# Side-Chain Choices in a Nanobody Against a DUF1330 Protein

The target is a bacterial DUF1330 domain-containing protein, and the chain shown may be only one domain of it.

Target sequence: MPKGYIVAMYREVKDPKRLAAYAELAGQAIKEAGAKILVRGGRVKALESAVEERTVILEFPSFDAALEYFEGPSYQKALAALGEGAVVRELRAVEGVD

The patch of interest mixes helix, strand and loop. The helices offer P16, K17, L19, A20, A23 and E24; the strands Y10, R11, E12, V13, I37 and R40; the loops G41, R43, V44, E52, E53 and R54. Small greasy spots therefore sit among arginines and glutamates.

The binder is a nanobody, which meets its target mainly through three loops, CDR1 to CDR3.

Starting binder sequence: QVQLQESGGGLVQAGGSLRLSCAASGNIPSDYAMGWYRQAPGKEREFVASINSGGYAKYADSVKGRFTISRDNAKNTVYLQMNSLKPEDTAVYYCAVGFWVRPRQGNAWAYWGQGTQVTVSS

This first parent sequence has no reliable modelled placement on the target. All structures and binding effects described here are computed, not measured. Each variant is compared with the parent sequence of the moment, and replaces it only if it ranks better.

## 1. Y111H

Y111 lies late in CDR3. What happens when histidine, smaller and more polar, replaces this tyrosine?

The variant ranks worse, so the parent sequence stays. Neither version has a dependable modelled position, so there are no contacts from which to explain the result.

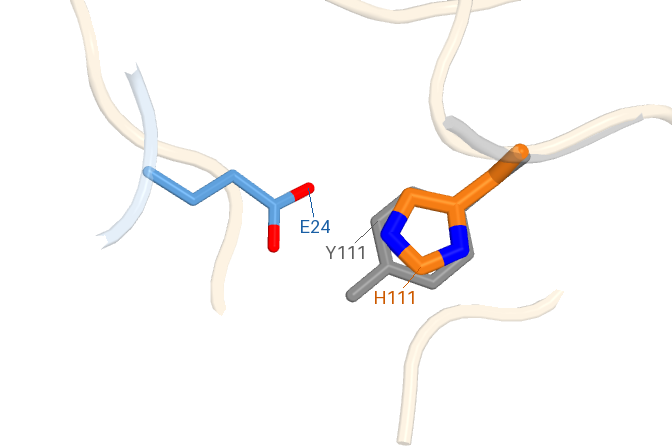
Close-up of Y111H near target residue E24, with the old side chain gray, the new one orange, the target blue, and the old binder laid onto the new pose. In every panel, a dashed line is a polar contact in that particular model; a bond that most other predictions lack is treated as absent in the text.

## 2. F99Y/G106A

Both mutations fall in CDR3: F99Y adds a hydroxyl to an aromatic ring, and G106A adds a methyl group to a glycine. How does the pair fare?

It is predicted to weaken binding, and the parent sequence is kept. With no trustworthy placement before or after, the cause stays open, as does each mutation's share.

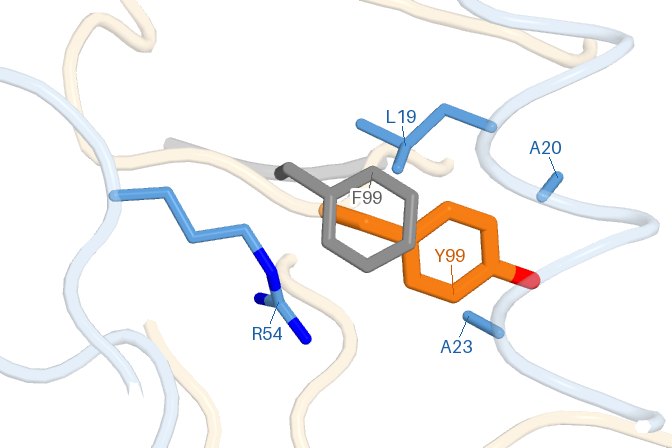
Close-up of F99Y, with target residues L19, A20, A23 and R54.

## 3. N52D/G106N

N52D puts a negative charge in CDR2, while G106N gives CDR3 a polar side chain in place of glycine. Does the combination help?

No: it ranks worse than the parent sequence, which remains in use. Once more the models offer no reliable contacts, and the two mutations cannot be separated.

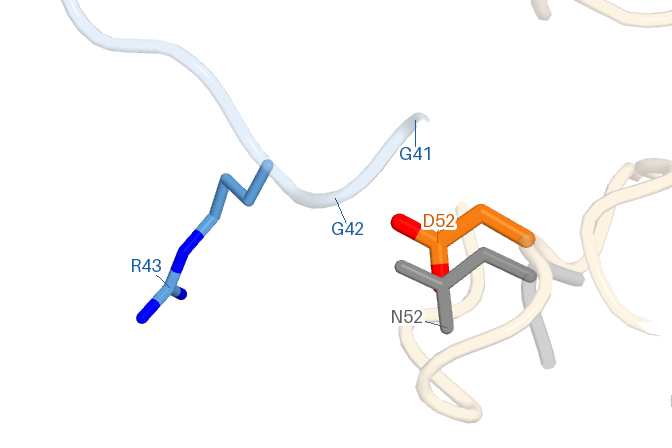
Close-up of N52D, with target residues G41, G42 and R43.

## 4. R102N

At position 102 in CDR3, a long, positively charged arginine becomes a shorter, neutral asparagine. What does that do?

The variant is predicted to strengthen binding by a large margin and becomes the new parent sequence. R102 had no dependable placement; the side chain of N102 hydrogen-bonds to the backbone of the target's R11 and rests against E53. Removing a positive charge next to R11 probably helps, since like charges repel.

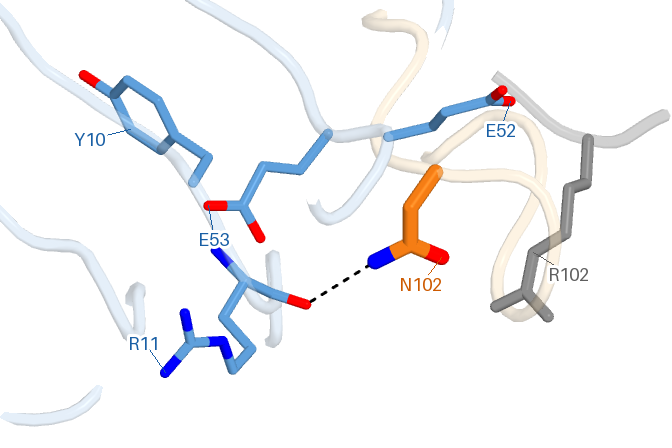
Close-up of R102N, with target residues Y10, R11, E52 and E53 and the old binder laid onto the new pose.

## 5. N52D/A110P

N52D returns in CDR2, now joined by A110P, which places a rigid proline near the end of CDR3. Is this pair an improvement?

It ranks far worse, and the parent sequence is unchanged. Residue 52 makes only slight contact with the target's R43 either way. P110 actually touches more than A110 did, reaching K17 and A20 as well as P16. Elsewhere, however, the binder's W100 loses V44 and R54, and V101 trades E12 for E53. The likely cost is this disturbance of CDR3, though neither mutation can be singled out.

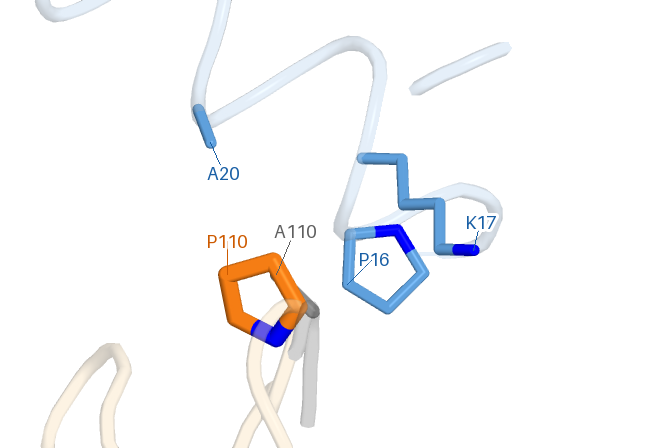
Close-up of A110P, with target residues P16, K17 and A20.

## 6. N27S/F99L

N27S shortens a polar side chain in CDR1, and F99L swaps an aromatic ring for a smaller greasy chain in CDR3. What is the combined effect?

Predicted binding is far weaker, so the parent sequence stands. S27 loses N27's contact with E24. L99 still covers L19 and R54, and its backbone gains a hydrogen bond to R54, but it gives up A20. N102 also loses its hydrogen bond to R11, and V101 its backbone pairing with R54. A smaller side chain at 99 may fill the greasy spot less well, but the pair hides each mutation's share.

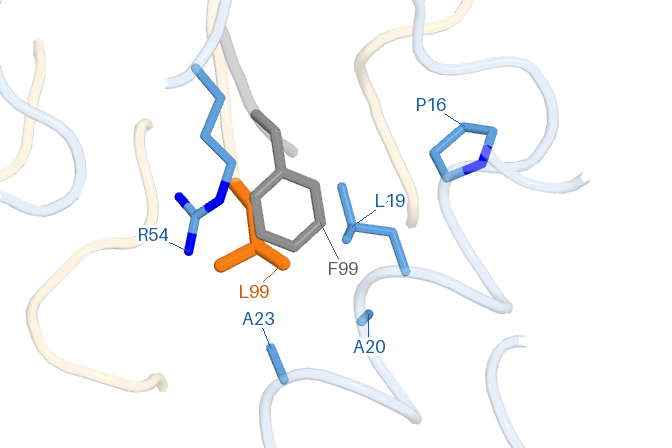
Close-up of F99L, with target residues P16, L19, A20, A23 and R54.

## 7. W100Y/Q105T

Two CDR3 side chains shrink: tryptophan to tyrosine at 100, and glutamine to threonine at 105. Can the smaller pair do the same job?

Not according to the prediction, which ranks the variant worse; the parent sequence is retained. W100 lies against V44, E52, E53 and R54, whereas Y100 only grazes E53. Q105 hydrogen-bonds through its side chain to the backbone of V13, a link T105 does not make. Lost size at both positions is a plausible cause, with the shares unknown.

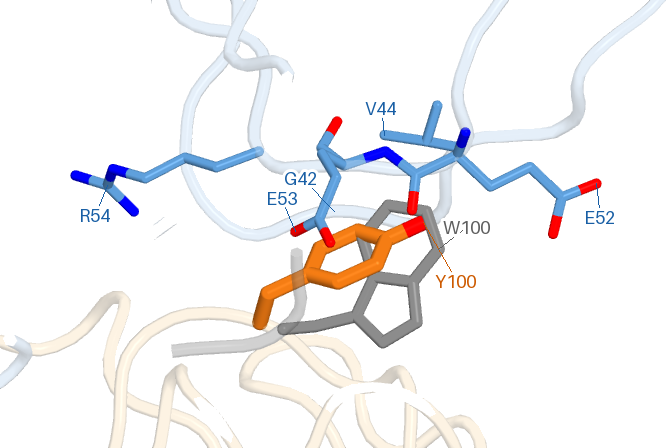
Close-up of W100Y, with target residues G42, V44, E52, E53 and R54.

## 8. P29D/A108V

P29D introduces a negative charge in CDR1, and A108V enlarges a small greasy side chain in CDR3. Which way does the ranking move?

It moves up: the variant ranks better and becomes the parent sequence. P29 made only faint contact with A23 and R40, while D29 forms a salt bridge with R40. V108 touches the same V13 and P16 as A108 did, and the unmutated Q105 now also lies against E12. The new pairing of opposite charges is a reasonable explanation, but V108 may contribute too.

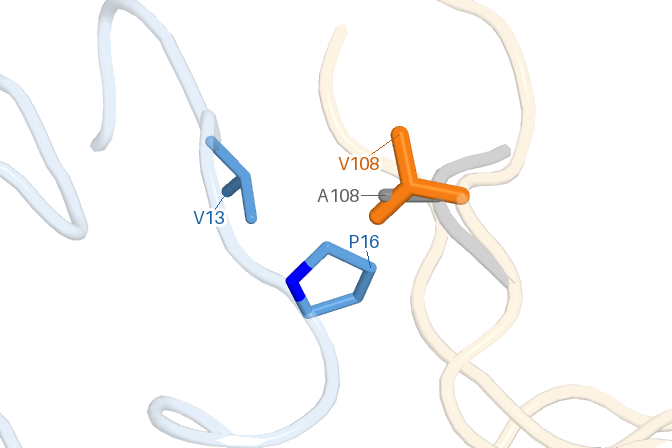
Close-up of A108V, with target residues V13 and P16.

## 9. Y56F

Y56 belongs to CDR2. Does removing its hydroxyl, while keeping the ring, matter?

Hardly: the variant is predicted to bind about as well as the parent sequence, which is kept. Both side chains lie against the target's R43, which suggests that the ring matters here more than the hydroxyl.

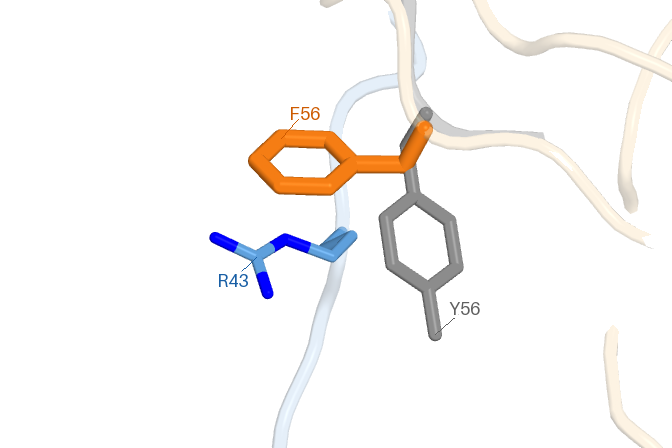
Close-up of Y56F, with target residue R43.

## 10. Q105E

In CDR3, neutral glutamine gives way to glutamate, similar in size but negatively charged. Is the charge tolerated?

The variant ranks far worse and is not carried forward. Q105 rests against E12 and its side chain hydrogen-bonds to the backbone of V13; with E105, the modelled placement is no longer reliable. Repulsion between E105 and the target's own E12 is a likely reason.

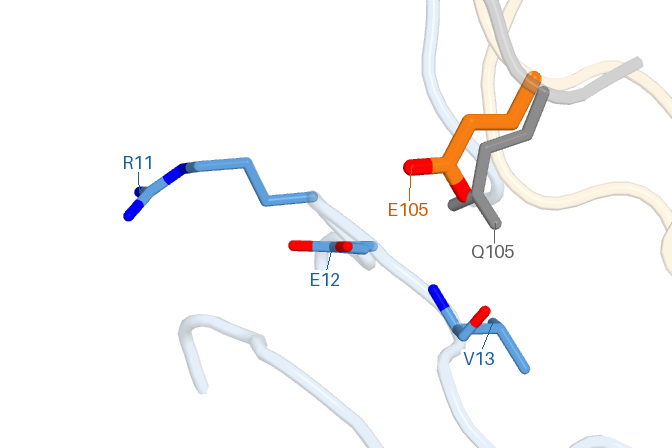
Close-up of Q105E, with target residues R11, E12 and V13 and the variant laid onto the earlier design's pose.

## 11. D31Y/A33D

Within CDR1, D31Y exchanges a negative charge for an aromatic ring, and A33D adds a negative charge two residues along. What does the trade bring?

It is predicted to strengthen binding, and the variant becomes the parent sequence. The change gives up the salt bridges from D31 to R40 and R54. In return, Y31 covers I37 and R40, while D33 just brushes G41. The ring's contact with greasy I37 may outweigh the lost charge, especially as D29 still pairs with R40, but A33D's share is unknown.

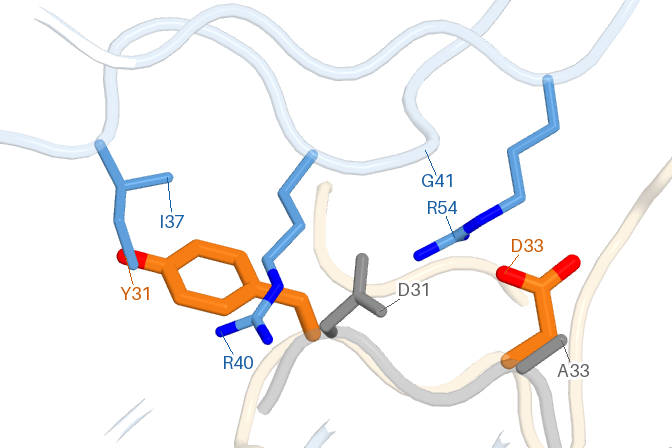
Close-up of D31Y and A33D, with target residues I37, R40, G41 and R54.

## 12. W109D

Late in CDR3, large, greasy W109 becomes small, charged aspartate. How much does the binder depend on this tryptophan?

Heavily, by the prediction: the variant ranks far worse, and the parent sequence stays. Yet W109 has only marginal contact with P16, which D109 loses, and Y31 lets go of I37. These small losses do not account for so large a drop.

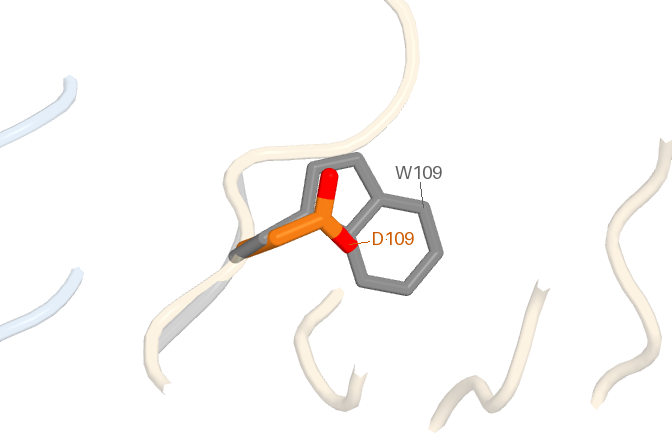
Close-up of W109D, with the old binder laid onto the new pose and no target residue close enough to be drawn.

## 13. Y56W/Q105Y

Y56W enlarges the ring in CDR2, and Q105Y puts a ring where CDR3 has a glutamine. Does more aromatic surface pay?

The pair is predicted to weaken binding greatly, so the parent sequence is kept. Before the change, Y56 lies against R43, and Q105 against E12 with its side-chain hydrogen bond to V13's backbone. Afterwards no placement can be trusted. Bulk at 105 in place of a compact polar group may be harmful, but the mutations are not separated.

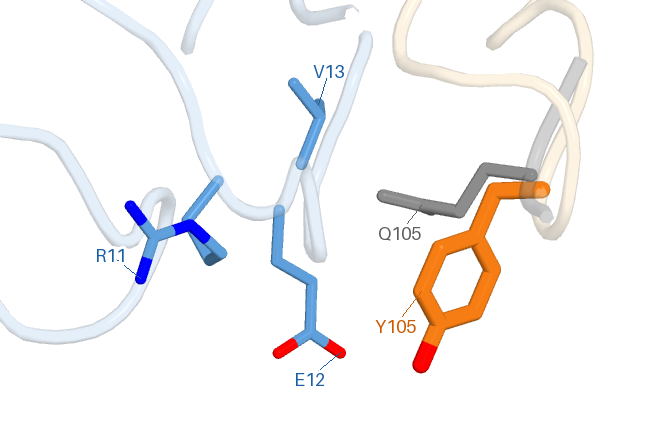
Close-up of Q105Y, with target residues R11, E12 and V13 and the variant laid onto the earlier design's pose.

## 14. Y31F/Y111R

Y31F removes a hydroxyl in CDR1, and Y111R replaces a CDR3 ring with a positive charge. Where does this leave the binder?

It ranks worse than the parent sequence, which remains. F31 keeps Y31's contacts with I37 and R40. Y111, by contrast, covers K17 and A20, and R111 has no lasting target contact. The loss at 111 looks the likelier cause, since arginine and K17 carry like charges, though Y31F is not cleared.

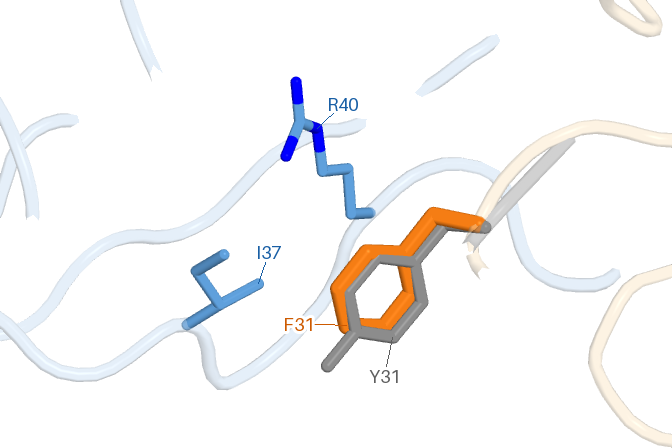
Close-up of Y31F, with target residues I37 and R40.

## 15. Y56R

Here CDR2's Y56 becomes arginine, long and positively charged. Does it suit the site?

The variant ranks worse, leaving the parent sequence in place. R56 still lies against the target's R43, as the tyrosine does, but now brings a like charge close to it. Repulsion is the probable cost.

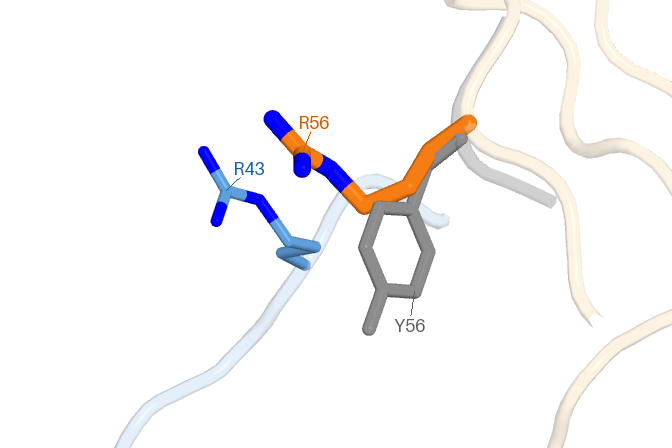
Close-up of Y56R, with target residue R43.

## 16. A110V

A110 sits near the end of CDR3. Is there room for the larger valine?

The prediction is weaker binding, and the parent sequence is retained. V110 touches K17 and A20 in addition to A110's partner, P16, so the contacts alone would suggest a gain. Perhaps the extra bulk fits poorly here, but the model does not show why.

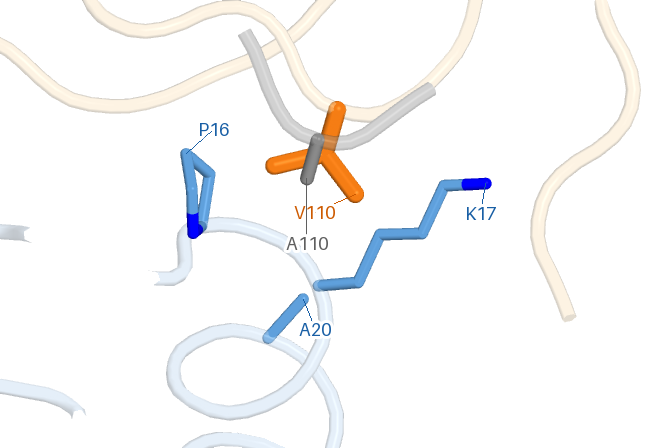
Close-up of A110V, with target residues P16, K17 and A20.

## 17. Y56L/Y111W

Y56L replaces a CDR2 ring with a branched greasy chain, while Y111W enlarges a CDR3 ring. What does the pair do?

It ranks far worse, and the parent sequence carries on. L56 still meets R43, but without an aromatic face. W111 keeps A20 and loses K17. Either change could matter, and these modest differences do not fully explain the size of the drop.

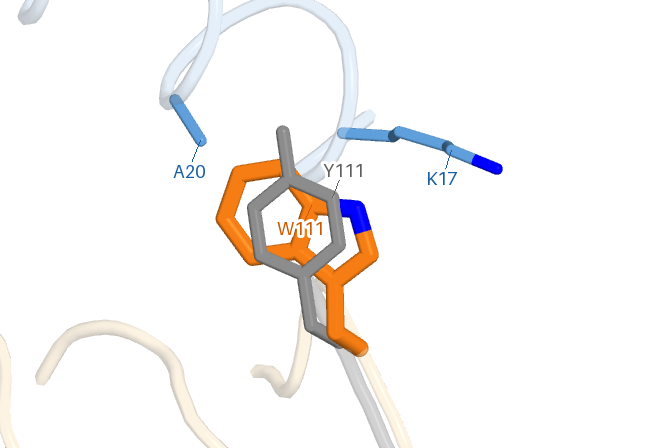
Close-up of Y111W, with target residues K17 and A20.

## 18. Y31D/N102S

Y31D restores a negative charge in CDR1, and N102S shortens a polar side chain in CDR3. Can the binder absorb both?

Predicted binding is far weaker, so the variant is set aside. Y31 had covered I37 and R40, and N102 had rested against E53 while its side chain hydrogen-bonded to R11's backbone. No reliable placement survives. Serine may be too short to replace asparagine, but the loss of the ring at 31 could matter as much.

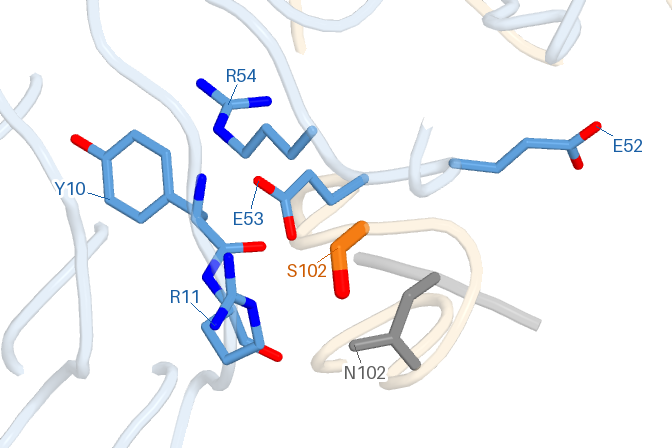
Close-up of N102S, with target residues Y10, R11, E52, E53 and R54 and the variant laid onto the earlier design's pose.

## The best design

The best-ranked binder is the parent sequence left standing: the starting nanobody with P29D, D31Y, A33D, R102N and A108V. It ranks far better than the start, and its modelled placement is confident.

Final binder sequence: QVQLQESGGGLVQAGGSLRLSCAASGNIDSYYDMGWYRQAPGKEREFVASINSGGYAKYADSVKGRFTISRDNAKNTVYLQMNSLKPEDTAVYYCAVGFWVNPRQGNVWAYWGQGTQVTVSS

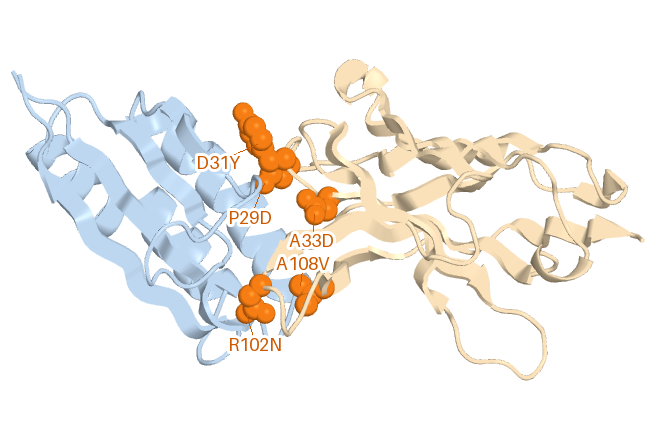
The whole final complex, with the target pale blue, the binder pale orange, and the side chains that differ from the start as orange spheres.

## What this target wants from a binder

The predictions favor a CDR3 that supplies most of the interface, supported by CDR1 and a single CDR2 ring. At 102, a compact, neutral, polar side chain suits the backbone of R11: asparagine ranks far above arginine, while serine fails only alongside another mutation. At 105, glutamine bonds to V13's backbone beside E12. Glutamate there is clearly disfavored, and threonine and tyrosine do poorly in pairs.

Large greasy side chains appear to suit 99 and 100, where phenylalanine covers L19 and A20 and tryptophan spans V44 to R54, although their replacements were tested only in pairs. W109 should stay, even though its contacts do not say why. Alanine is preferred to valine at 110, so more contact is not always better. Tyrosine is the safest choice at 111.

In CDR1, an aspartate at 29 to pair with R40 and a ring at 31 to cover I37 both belong to favored combinations, though neither is proven alone. In CDR2, position 56 wants an aromatic ring against R43, and tyrosine and phenylalanine serve about equally.

What to avoid is mostly a matter of charge: positive groups beside R11, R43 or K17, and negative ones beside E12. N52D is also best left out, since both pairs containing it rank worse, though it was never tested alone.